The target is a hemerythrin-like metal-binding protein from bacteria of the family Gallionellaceae. The site considered here is a largely helical surface, with a small contribution from the loop at the N-terminus.

Target sequence: MFDMAEIDRQHRELVNMLNRLNDAVKNYESRNDIYRLIDEVISYTRLHFATEELLMVQSGFPEIESHKRMHAELIKDTLHLKDKLDYVGEDMFSDWFNHWPFGRVLAHIQYGDKQIGDHIYQYDSGLPRRIVPDQFKHA

The starting design, a 71-residue minibinder, has no reliably predicted position on the target. Its sequence is: SHEDAVQALVDASVRFLKGEFPGVSEADIRRKVERYAEEVRKDPEVLPVEGRQLFGIITRLVAAEIRRDQQ

Each variant makes one substitution in the template, meaning the best design so far, and is compared with it. All structures and effects are computed predictions, and none has been checked by experiment.

## Variant 1: L61H

L61H replaces a leucine in binder helix 3, whose contacts are unknown because the template's placement is uncertain. The variant ranks worse. Its placement is also uncertain, so no contact explains the result.

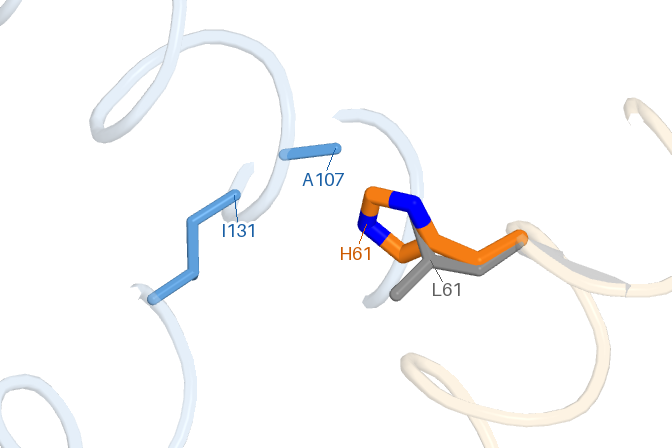
L61H with the old binder laid onto the new pose, showing the old side chain in gray, the new in orange, and target A107 and I131 in blue. Each close-up shows one of several predicted models, with close polar atoms joined by dashes; the text goes by what most predictions agree on, which may be fewer bonds.

## Variant 2: E50H

E50H replaces a helix 3 glutamate, likewise without assignable contacts. This variant is predicted to bind far better and becomes the template. The binder now adopts a defined pose, with H50 hydrogen-bonding to the side chain and backbone of target S43 and resting against target L47. A largely neutral ring that can donate hydrogen bonds probably suits this partly nonpolar patch better than a carboxylate.

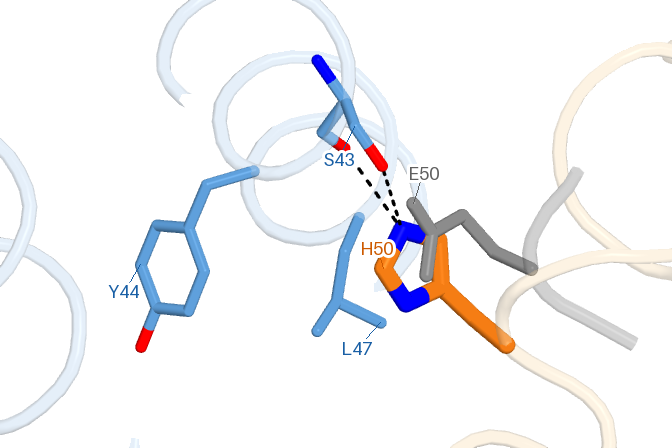
E50H with target S43, Y44 and L47.

## Variant 3: Y36L

In helix 2, Y36L changes a tyrosine that lies against target L54, V57 and Q58. The ranking is about the same, and the template keeps Y36. Leucine touches the same residues, suggesting that nonpolar bulk matters more than the ring or hydroxyl. Elsewhere, binder R60 gains a salt bridge to target E6, and binder L61 meets target D3.

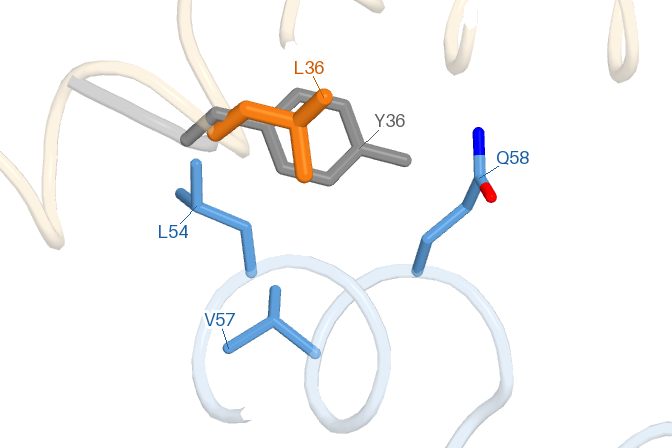
Y36L with target L54, V57 and Q58.

## Variant 4: H50D

H50D puts aspartate in place of the histidine that engages target S43 and L47. It scores far below the template. The defined pose is lost, and since glutamate also gave none, an acidic side chain appears poorly suited here.

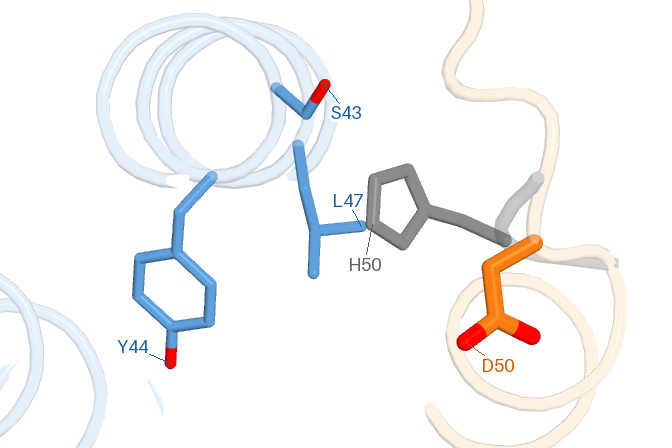
H50D with target S43, Y44 and L47.

## Variant 5: R35S

R35S shortens a helix 2 arginine that lies along target V57 and hydrogen-bonds to its backbone. The variant ranks far lower. Serine only grazes V57, probably lacking the reach to bond with it. New links from binder Y36 to target Q58 and from binder R60 to target E6 do not compensate.

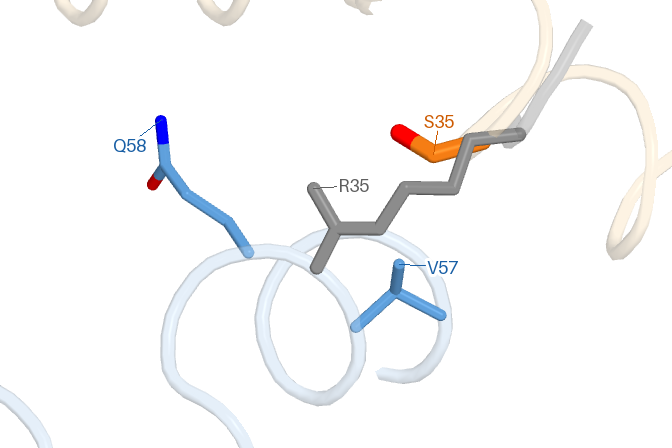
R35S with target V57 and Q58.

## Variant 6: K42S

K42S removes a helix 2 lysine that sits near another positive charge, target K68. Predicted binding is worse. Serine makes no consistent contact with the target. Relieving a repulsion would be expected to help, so the contacts leave this result unexplained.

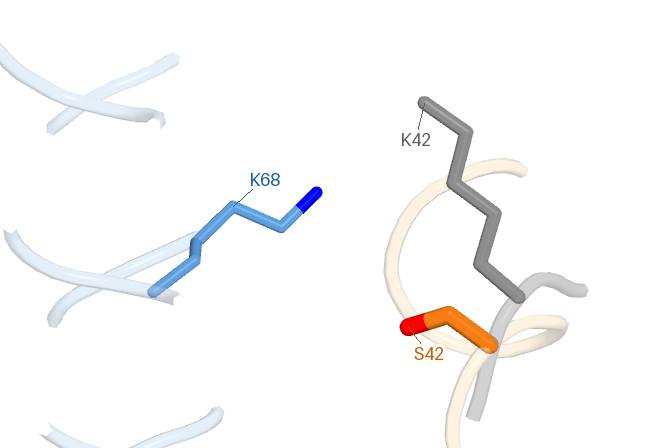
K42S with target K68.

## Variant 7: Y36N

Y36N places a small amide where tyrosine covers target L54, V57 and Q58. The design ranks far worse and can no longer be placed reliably. Given that leucine is tolerated, this patch probably needs a sizeable hydrophobic partner.

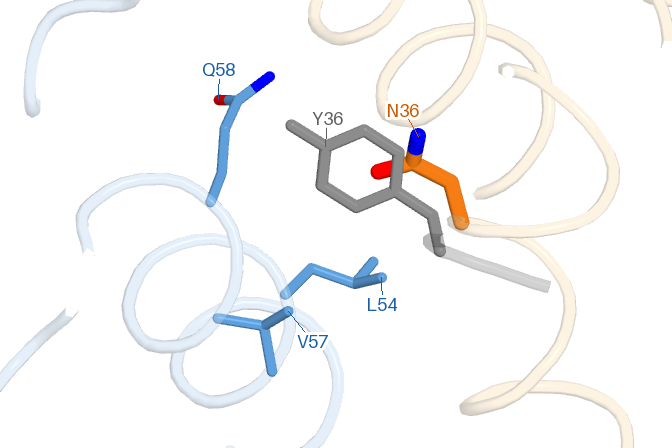
Y36N with target L54, V57 and Q58.

## Variant 8: D43H

In the loop between binder helices 2 and 3, D43H replaces an aspartate with no lasting target contact. The variant scores above the template and is carried forward. H43 touches target A50 and hydrogen-bonds to target E53, an acid that aspartate may have repelled.

Neighbouring contacts shift as well. Binder E45 gains a salt bridge to target R46, binder H50 meets target Y44, and binder L54 meets target L47, while binder V46 leaves target A50. The benefit may therefore extend beyond the histidine itself.

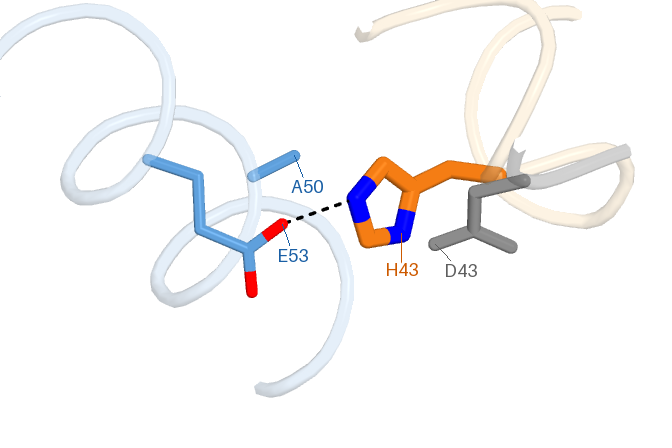
D43H with target A50 and E53.

## Variant 9: L54Y

L54Y enlarges the binder's helix 3 leucine that contacts target L47. The variant is predicted to bind far worse. No dependable pose emerges, perhaps because the longer, rigid tyrosine cannot fit the space that leucine fills.

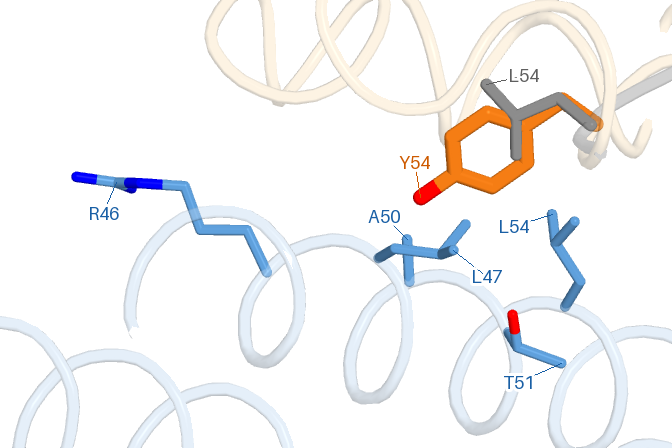
Binder L54Y, laid onto the earlier design's pose, with target R46, L47, A50, T51 and L54.

## Variant 10: E45D

E45D shortens the loop glutamate that rests against target R46 and forms a salt bridge with it. The two designs rank about level, so E45 stays. Aspartate preserves these interactions, which suggests that length matters little while the charge remains.

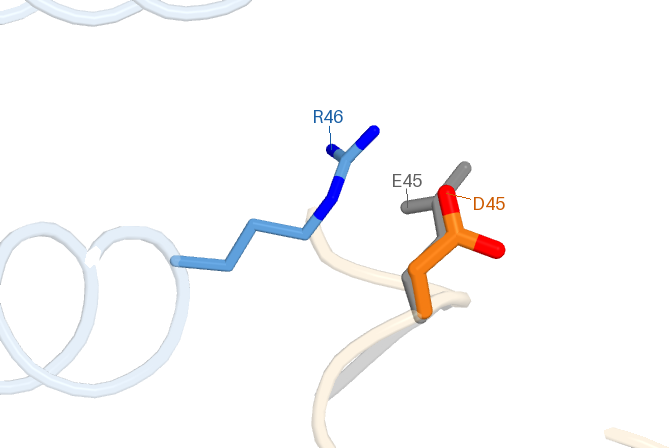
E45D with target R46.

## Variant 11: R60H

The helix 3 arginine changed by R60H touches target F2 and pairs with the charge of target E6. With histidine, the design ranks far lower and its placement becomes uncertain. A shorter, mostly uncharged side chain probably cannot sustain the salt bridge.

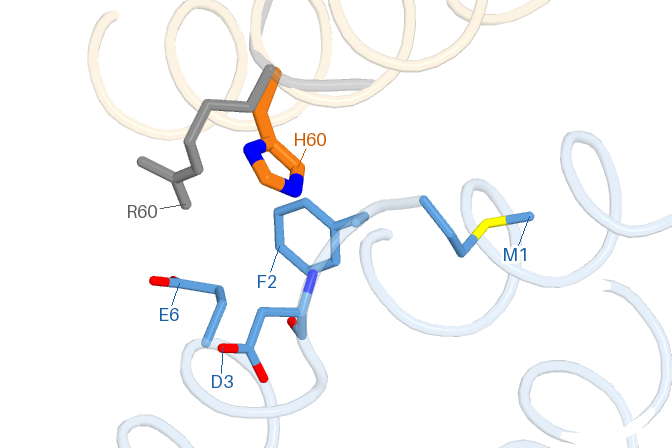
R60H, laid onto the earlier design's pose, with target M1, F2, D3 and E6.

## Variant 12: E39H

E39H replaces a helix 2 glutamate that contacts target L54 and V57 and forms a salt bridge with target K68, although it also lies near the acidic target E53. The variant ranks worse. H39 hydrogen-bonds to E53 and touches all these target residues, but the salt bridge disappears, and binder H50 loses contact with target Y44. The charge pair seems to be worth more than the new hydrogen bond.

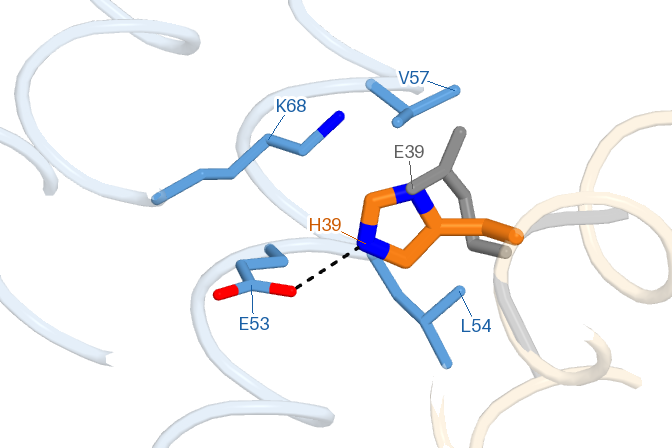
E39H with target E53, L54, V57 and K68.

## Variant 13: H50D

H50D is now made in the template carrying H43, where H50 bonds to target S43 and lies against target Y44 and L47. It again scores far below the template, with no settled pose. The altered loop apparently cannot make up for exchanging this histidine for an acid.

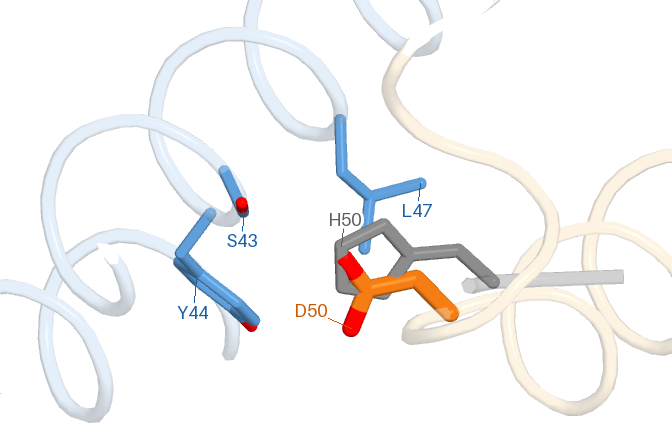
H50D with target S43, Y44 and L47.

## Variant 14: L61N

L61N changes the helix 3 leucine that nestles against target F2, L54 and Q58 and hydrogen-bonds through its backbone to Q58. Predicted binding is far worse. Asparagine merely brushes target M1, F2 and D3, and binder R35 moves its hydrogen bond from the backbone of target V57 to Q58. Lost hydrophobic packing is the likely cause, consistent with the lower rank of histidine here in the starting design.

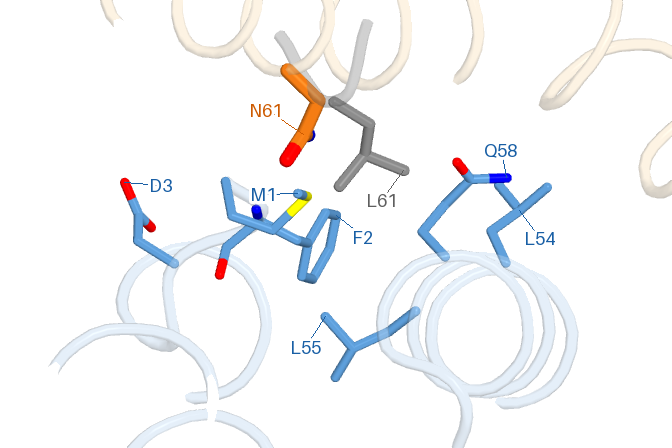
L61N with target M1, F2, D3, L54, L55 and Q58.

## Variant 15: R68K

Near the end of helix 3, R68K exchanges an arginine that has no persistent target partner. The variant ranks lower. Lysine finds no partner either, while binder L54 loses contact with target L47. The effect may be indirect, as the contacts at position 68 do not explain it.

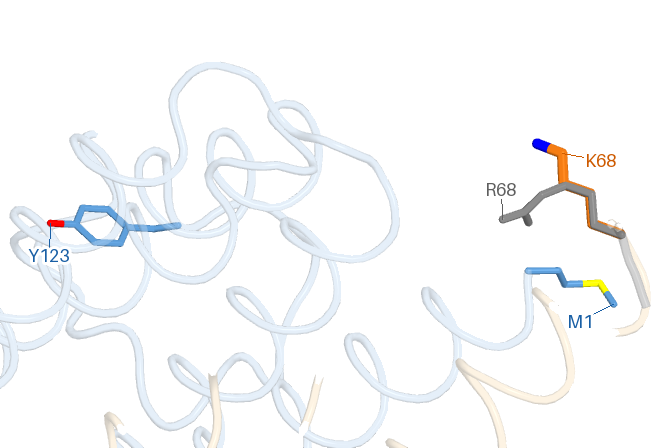
R68K with target M1 and Y123.

## Variant 16: E65D

E65D shortens a helix 3 glutamate that only skims target Q58. The variant ranks higher and becomes the template. D65 hydrogen-bonds to Q58, probably because the shorter, less flexible side chain holds its carboxylate in a better position for the amide.

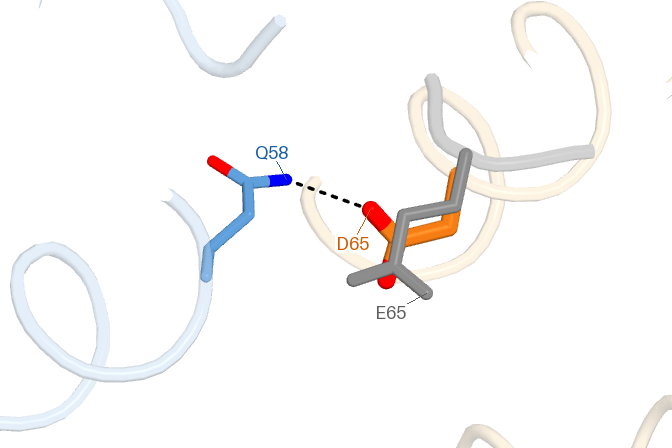
E65D with target Q58.

## Variant 17: E45A

E45A removes the loop carboxylate paired with target R46. The design scores far below the template and lacks a reliable pose. Together with the tolerance of aspartate, this points to a need for negative charge at this position.

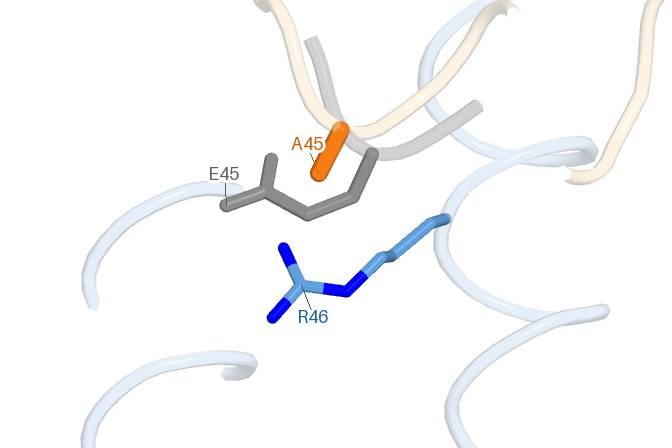
E45A, laid onto the earlier design's pose, with target R46.

## The resulting design

The best design is variant 16, which carries D43H+E50H+E65D. It ranks far better than the starting design, and its interface is predicted with confidence.

Final sequence: SHEDAVQALVDASVRFLKGEFPGVSEADIRRKVERYAEEVRKHPEVLPVHGRQLFGIITRLVAADIRRDQQ

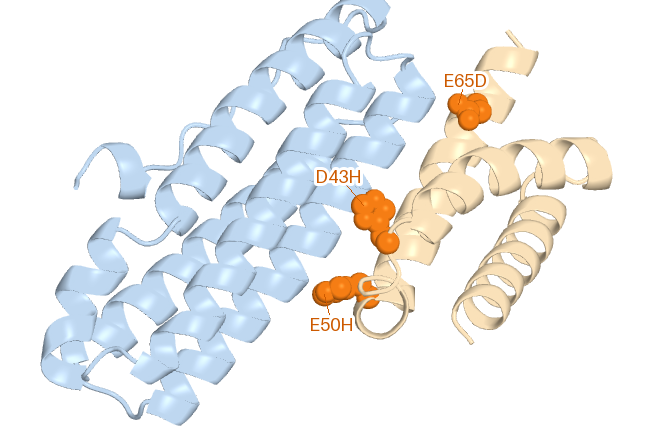
The whole final complex, with the target in pale blue, the binder in pale orange, and side chains that differ from the start as orange spheres.

## What the target wants from a binder

The predictions favor a hydrophobic centre bordered by specific polar contacts. At the centre, they favor tyrosine or leucine at binder position 36 and leucine at 61, covering the region around target L54 and Q58, and leucine at binder position 54 against target L47.

Around this centre, histidine is preferred at binder position 50, facing target S43, and at 43, facing target E53. Binder R35 reaches the backbone of target V57, and binder D65 bonds to target Q58. The favored charge pairs join binder E39 to target K68, either acid at binder position 45 to target R46, and binder R60 to target E6.

The predictions disfavor acids at binder position 50, asparagine at 36, polar replacements at 61, tyrosine at 54, serine at 35, and removal of the paired charges. They also favor keeping binder K42 and R68, although direct contacts do not show why.